Changing a minibinder against a Nisaea plasmid mobilization protein

Target, the plasmid mobilization protein from Nisaea (possibly one domain of it): MASNRYVAKTYLVDGERQELARLCGQTGLSQSELIRRLIVGASLPSPQDRAGWESIKEILSVNADMARLGNLFKLALDEEQGASRTLKLGSIAGQIDEARAELKGLVTAIREVLQPMRTRPDDRKKGQ

Starting binder: HMTPEEEEDRRAVLGAMAFLEKNANRLIKVLEKLKGKRSKEIIRRLTKIINMIAQIRDDVAGLL

Backbone model:
Amino acid sequence: MASNRYVAKTYLVDGERQELARLCGQTGLSQSELIRRLIVGASLPSPQDRAGWESIKEILSVNADMARLGNLFKLALDEEQGASRTLKLGSIAGQIDEARAELKGLVTAIREVLQPMRTRPDDRKKGQ
Amino acid sequence: HMTPEEEEDRRAVLGAMAFLEKNANRLIKVLEKLKGKRSKEIIRRLTKIINMIAQIRDDVAGLL
């Protein structure tokens, strides 16, 4: 018996029902999860948090392209015999590595100021 | 001294860097709405990265 759960019933007027649906859509939470967070006063993701997470995803995707560019310049450096081009290629590769390192550290910092979009939907997996 | 294949890759990566700059600016706008000391510091660091990206783009564009 999984008897550690209580069922609570209430009636919602149209405005309350619409707001509940809006919050579930905005946060990505199930109705049950949303209600539990509201009861315990947990933070909910805002539309700005969602936009921030989307931007982070795009930045991380492009960071892989920067890694490819850096590798191309390092390979060209290994092939290059001219002193002037060697210095220029080395400088570019170093700048790319520095920018990538800054981006990775910054993305971590940004995640700490954004609210998470998802929780674990336990009962969905077990109810299937 | 770049081959046609290397030139194509160079253009593709420069395009990705421009896209990264666009997304970093979009993220700054999101962070400005969050209000806070940490958000302002993150915006300053993001602006520094945008400037680093712009310098890389200039250096790569000038490579012959």

All structures and binding effects described here are computed predictions, and none has been measured.

1. How would you categorise the predicted effect of A16→S + I42→L in the binder: affinity-enhancing, affinity-reducing or affinity-neutral? Prediction: Affinity-enhancing. In the first helix, A16 only grazes target V62, whereas serine adds a hydroxyl that hydrogen-bonds to target D65. In the second helix, leucine keeps isoleucine's contacts with target A109, I110 and V113 but loses L106. Binder L27 also reaches target I56, and binder L46 reaches target I110. Neither change can be credited alone, and both enter the parent sequence, the best design so far, on which each variant is built.

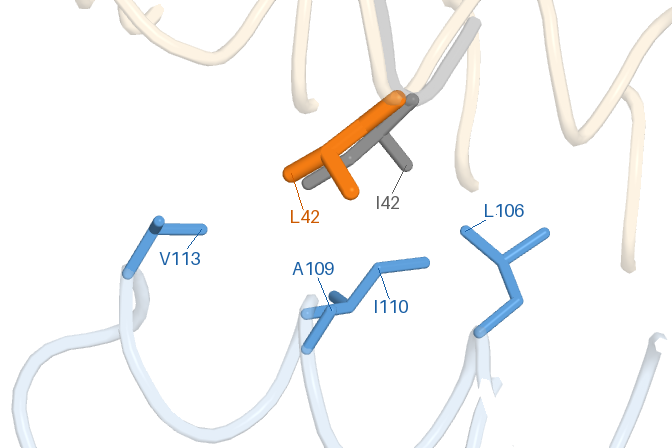
I42→L beside target L106, A109, I110 and V113, with the old side chain gray, the new one orange and target residues blue. In every panel, a dashed line is a polar contact in that particular model; only those that persist from model to model count as bonds in the text.

2. Would you expect Q55→M to help the binder engage the target? Prediction: No, engagement seems unaffected. Glutamine and methionine at this second-helix position both just brush target Q95, so the more hydrophobic side chain apparently finds little to bury itself against. The parent sequence keeps Q55.

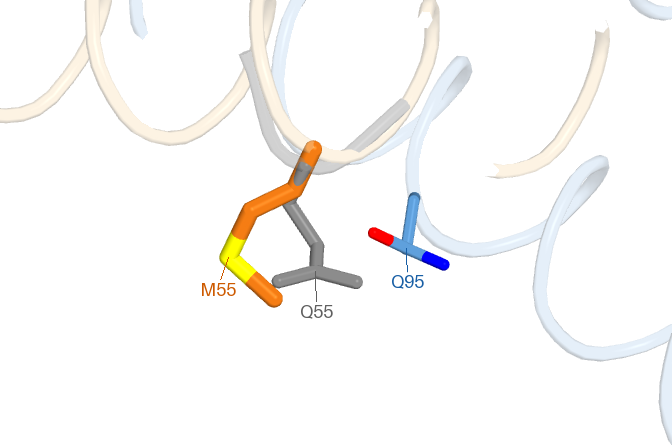
Q55→M shown with target Q95.

3. Is the S16→V variant predicted to bind the target more tightly than the parent sequence? Prediction: Yes, it binds more tightly. Valine gives up the hydrogen bond to target D65 and nestles against target V62 and L69. Covering these hydrophobic residues is probably worth more than a polar bond that competes with water. The gain comes even though binder R45 loses its salt bridge to target E102 and binder L27 loses some packing. V16 is carried forward.

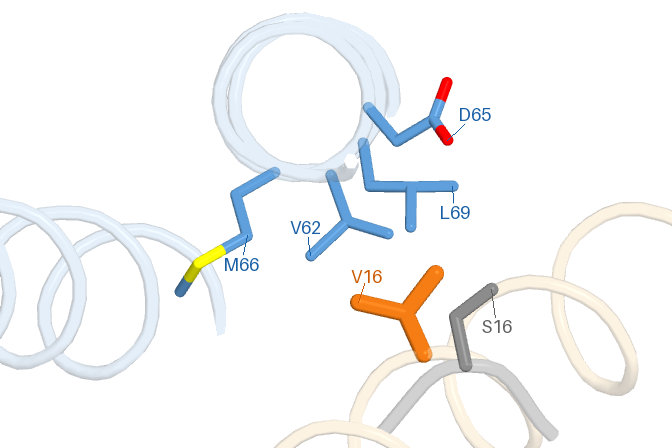
S16→V among target V62, D65, M66 and L69.

4. Is V13→A something you would regret ordering, in terms of predicted binding? Prediction: Not really; binding is about the same. Alanine still touches target L69 and F73 from the first helix, as valine does, which suggests that the extra bulk contributes little. V13 stays.

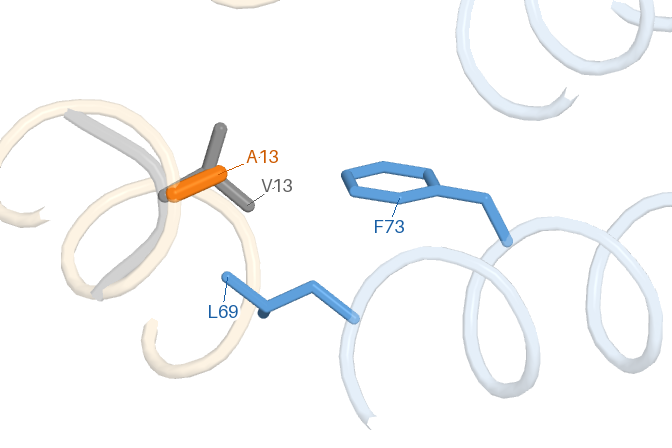
V13→A next to target L69 and F73.

5. Does Q55→H weaken or strengthen modelled binding? Prediction: Neither; it holds steady. In the current parent sequence, glutamine rests against target Q95, and the histidine ring makes only glancing contact with it. Loosening this contact seems to cost little, and Q55 remains.

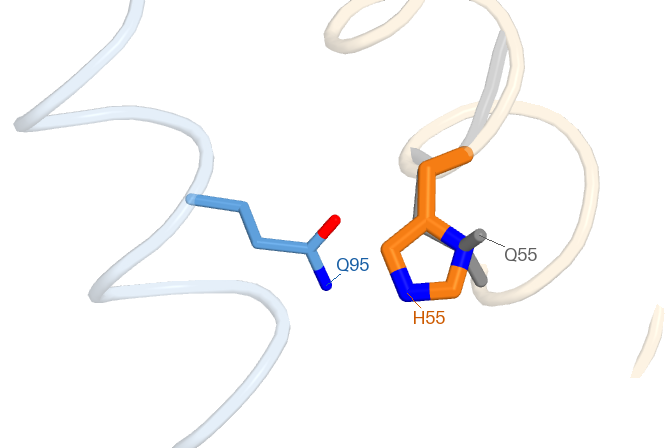
Q55→H alongside target Q95.

6. Categorise the expected effect of Q55→K on affinity: enhancing, reducing or neutral? Prediction: Affinity-neutral. Lysine lies against target Q95 much as glutamine does, and its positive charge forms no salt bridge with the target. Elsewhere, binder D9 picks up target L72, while the backbone of binder G62 loses a hydrogen bond to target K88. The change is not kept.

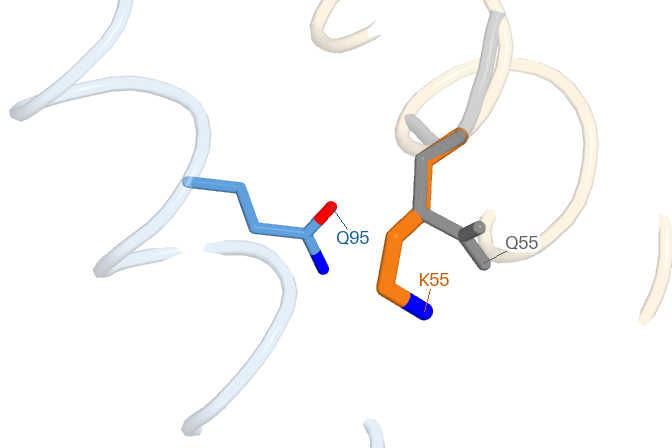
Q55→K with target Q95.

7. Would you expect N23→Q to help the binder engage the target? Prediction: No, engagement looks much the same. Asparagine, in the first helix, touches target S55, E58 and I59. The longer glutamine keeps the latter two contacts and hydrogen-bonds to S55, but the bond between binder G62 and target K88 disappears. A new hydrogen bond need not bring a net gain, and N23 stays.

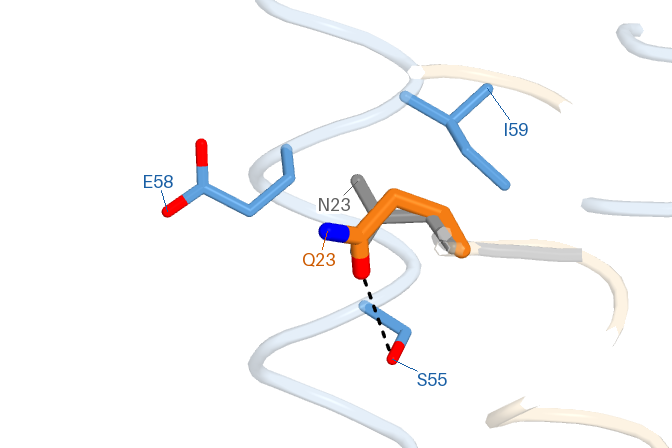
N23→Q near target S55, E58 and I59.

8. Does the K33→R + I56→L variant bind more tightly than the parent sequence in the model? Prediction: No; binding is far weaker. Arginine touches target Q48 from the first helix, as lysine does. Leucine, in the second helix, keeps isoleucine's contacts with target Q95 and I96 and adds I92. Binder L34 loses target Q48 and binder G62 loses its hydrogen bond, while binder L31 and L42 gain contacts. These small shifts do not explain so large a drop, and either change could be responsible. Both are discarded.

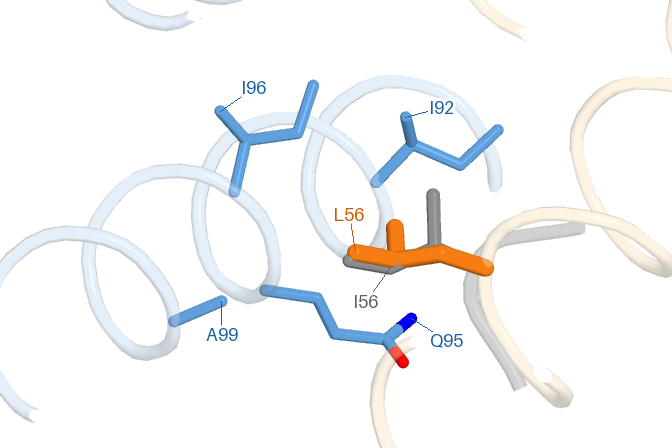
I56→L among target I92, Q95, I96 and A99.

9. Going by predicted binding, would you regret ordering F19→V? Prediction: Not really; binding hardly moves. Phenylalanine spans target E58 and V62 from the first helix, whereas the smaller valine reaches only V62. Binder K22 now forms a salt bridge with target E58, and binder A12 and V16 gain contacts with target L69 and M66, respectively, perhaps making up for the missing ring. The parent sequence retains F19.

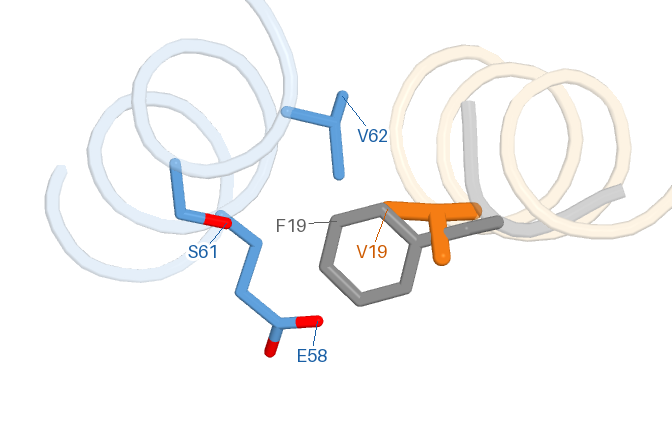
F19→V beside target E58, S61 and V62.

10. Is N23→E + L42→M expected to weaken or strengthen binding? Prediction: It weakens binding. Glutamate hydrogen-bonds to target S55 and still touches E58 and I59, but this places a negative charge beside the acidic E58. Methionine keeps target I110 and trades V113 for L106 and A109, while binder L46 loses target I110. Since the similarly shaped glutamine is tolerated at position 23, charge repulsion is plausible, but so is disturbed packing around position 42. Neither change is adopted.

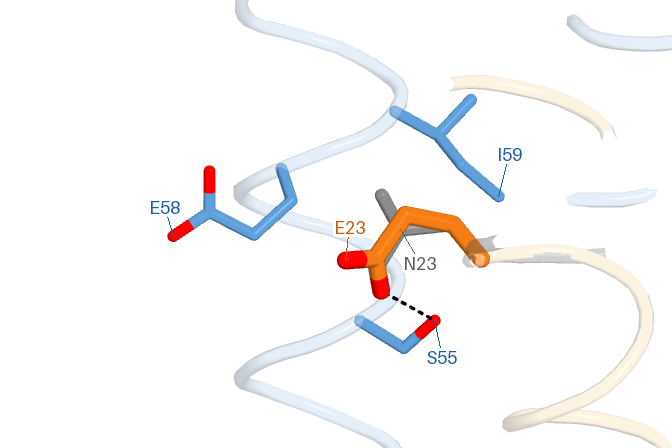
N23→E near target S55, E58 and I59.

11. Categorise N23→S + L42→I by predicted affinity: enhancing, reducing or neutral? Prediction: Affinity-reducing. Serine hydrogen-bonds to target E58 and keeps I59, but no longer reaches S55. Isoleucine adds target A109 to leucine's contacts with I110 and V113. Elsewhere, binder L34 loses target Q48 and binder L46 loses target I110. Those losses may matter, but the pairing leaves the responsible change unidentified. The parent sequence stands.

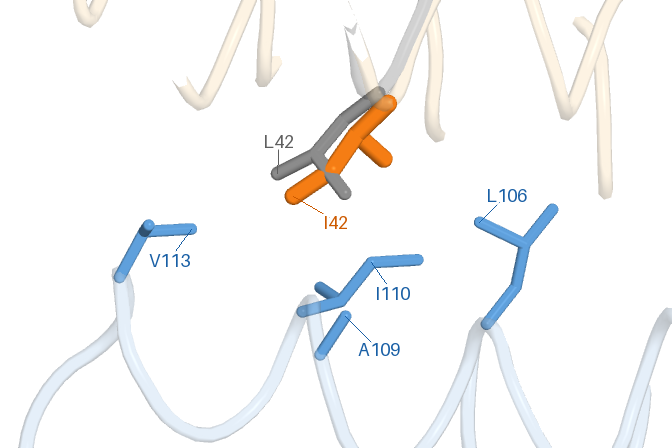
L42→I among target L106, A109, I110 and V113.

12. Would you expect L20→I to help the binder engage the target? Prediction: No, engagement is about level. Leucine projects from the first helix into a hydrophobic patch of target I59, V62, M66 and L103. Isoleucine, which branches closer to the backbone, misses I59 but holds the rest, and binder M17 gains target M66. The patch appears to accept either shape, and L20 is retained.

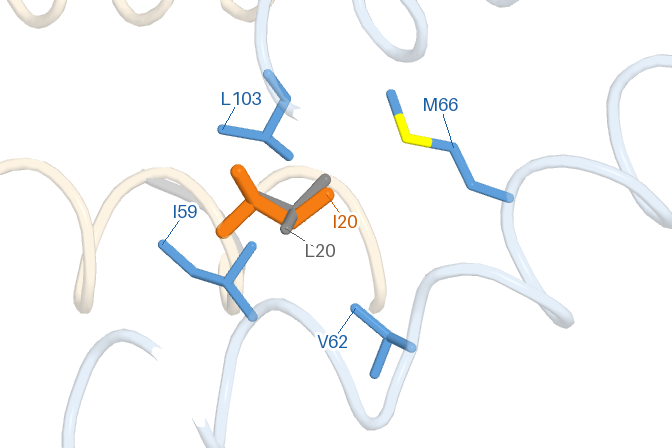
L20→I with target I59, V62, M66 and L103.

13. Is the N23→R + L63→I variant modelled as binding more tightly than the parent sequence? Prediction: No; binding is weaker. Arginine touches target E58 and I59 but loses S55, and makes no salt bridge despite the nearby acid. At the end of the second helix, L63 contacts target F73, K88, L89 and I92, and its backbone hydrogen-bonds to target R85. Isoleucine keeps only F73 and I92. A loosened helix end is a reasonable explanation, although the arginine could also contribute. Both changes are dropped.

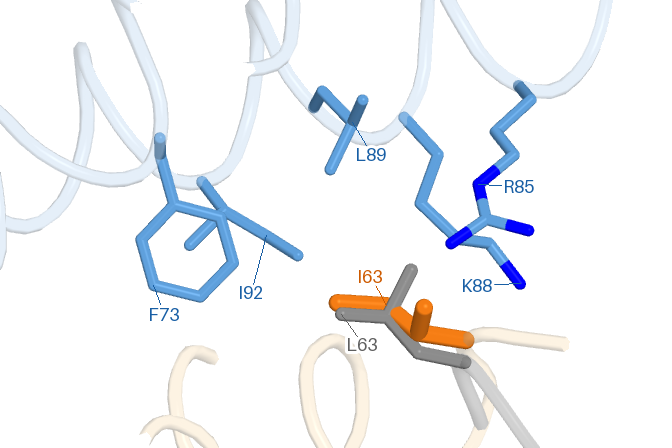
L63→I surrounded by target F73, R85, K88, L89 and I92.

14. Is D59→S an order you would regret, as far as computed binding goes? Prediction: Not really; binding is essentially unchanged. Like aspartate, serine at this second-helix position touches target I92 and hydrogen-bonds to target Q95, so the negative charge seems dispensable. The salt bridge between binder R45 and target E102 returns without a clear benefit. D59 stays.

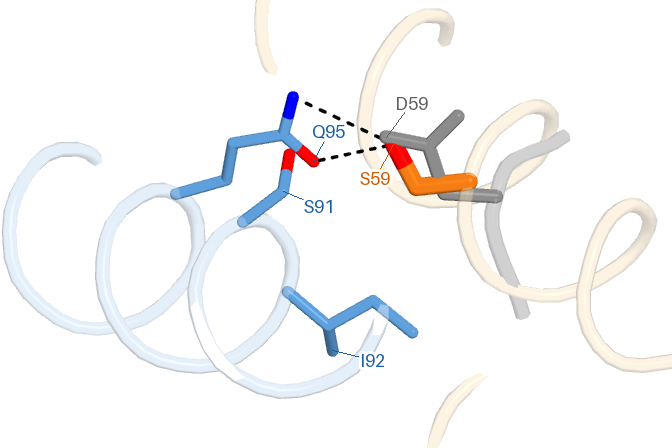
D59→S beside target S91, I92 and Q95.

15. Does Q55→E weaken or strengthen predicted binding? Prediction: Neither; it stays steady. Glutamate keeps the contact with target Q95 and adds a hydrogen bond to it. Target E102 gains a salt bridge with binder R45 but loses contact with binder M52. Hydrophobic, aromatic, positive and negative replacements all fare alike at position 55, suggesting that it lies at the rim of the interface. Q55 is kept.

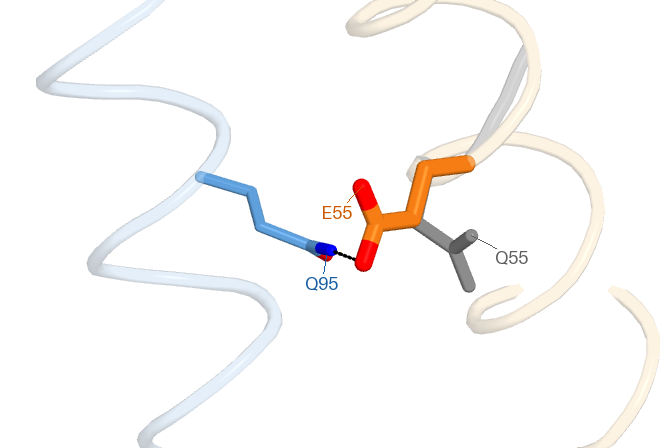
Q55→E next to target Q95.

16. Categorise R38→M by its modelled effect on affinity: enhancing, reducing or neutral? Prediction: Strongly affinity-enhancing. In the loop between the binder's helices, arginine forms a salt bridge with target E112, whereas methionine settles against the hydrophobic target V113. The whole binder also shifts. Its V16 leaves target V62 and gains F73, its F19 moves to target D65 and L69, and its V13 loses target L69 and F73. The large gain may owe as much to this new seating as to the methionine contact itself. M38 joins the parent sequence.

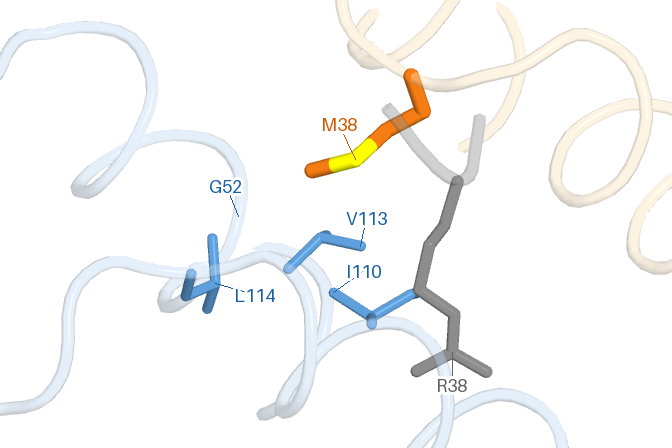
R38→M with target G52, I110, V113 and L114, the old binder laid onto the new pose.

17. Would you expect L42→I, on its own, to help the binder engage the target? Prediction: No, engagement seems unaffected. In the shifted pose, leucine touches target A109 and I110, and isoleucine only I110. Either hydrophobic side chain appears adequate. Because the pose differs, this does not settle which change hurts in variant 11. L42 remains.

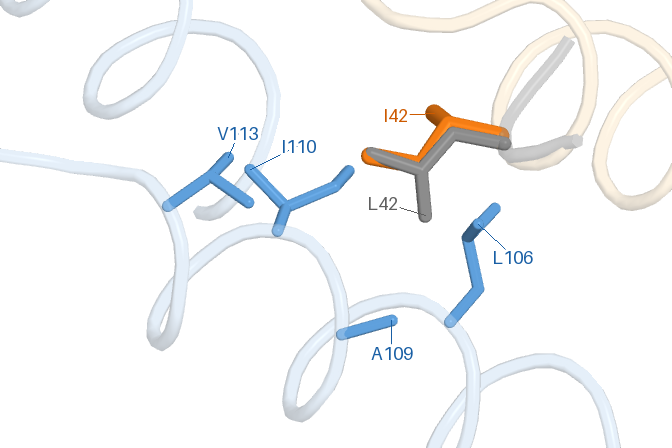
L42→I near target L106, A109, I110 and V113.

18. Is the I49→V + G62→L variant predicted to bind more tightly than the parent sequence? Prediction: No, binding is essentially unchanged. Both positions lie in the second helix. Valine keeps isoleucine's contacts with target E102, L103 and L106 and adds A99. Leucine merely skims target K88, and the backbone hydrogen bond that glycine makes to it is lost. Target E102 switches its salt bridge from binder K48 to R45, which lets go of target G105 and L106. Gains and losses may cancel, and neither change is kept.

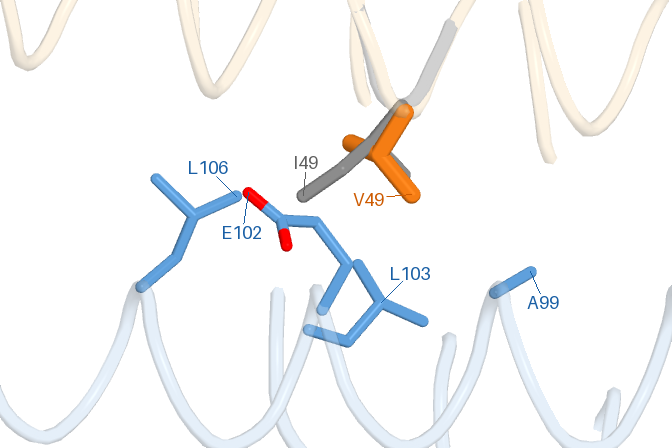
I49→V among target A99, E102, L103 and L106.

The best design overall is variant 16, which differs from the start by A16→V + R38→M + I42→L. It is predicted to bind far better than the starting binder, and its interface is modelled with confidence.

Final binder: HMTPEEEEDRRAVLGVMAFLEKNANRLIKVLEKLKGKMSKELIRRLTKIINMIAQIRDDVAGLL

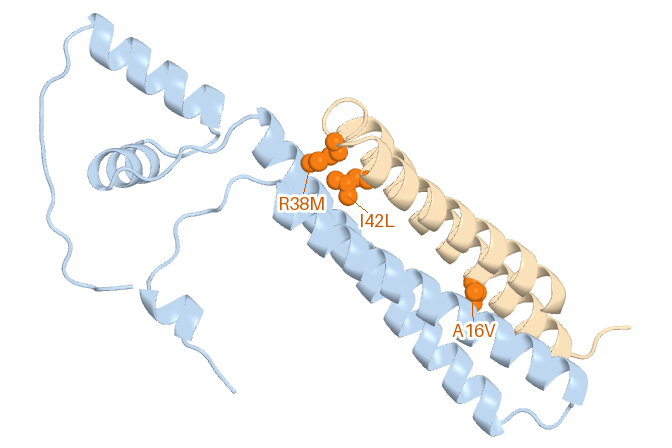
The whole final complex, with the target pale blue, the binder pale orange and the side chains that differ from the start as orange spheres.

For this target, the predictions favor two helices presenting mainly hydrophobic faces. On the binder's first helix, V16, F19, L20 and L27 cover target I59, V62, M66, L69, F73 and L103. On the second, L42, L46, I49, I56, V60 and L63 follow the target from I110 to L89. The clearest preferences are for valine over serine at binder position 16 and methionine over arginine at loop position 38, each exchanging a polar bond for hydrophobic contact. Position 42 accepts leucine or isoleucine in the final pose.

Polar binder residues complete the modelled interface: N23 bonds to target D65, R26 to E58, S61 and D65, K33 to E54, K48 to E102, and D59 to Q95. Binder position 55 is indifferent to the replacements tried, and positions 13, 19, 20, 23 and 59 each tolerate a single change, though all these tests precede the shift in pose.

The predictions argue most strongly against K33→R + I56→L, and also against the pairs that put glutamate, serine or arginine at binder position 23 alongside a change at 42 or 63. With individual blame unresolved, they favor keeping N23, K33, I56 and L63, and they give little reason to add a hydrogen bond or salt bridge for its own sake.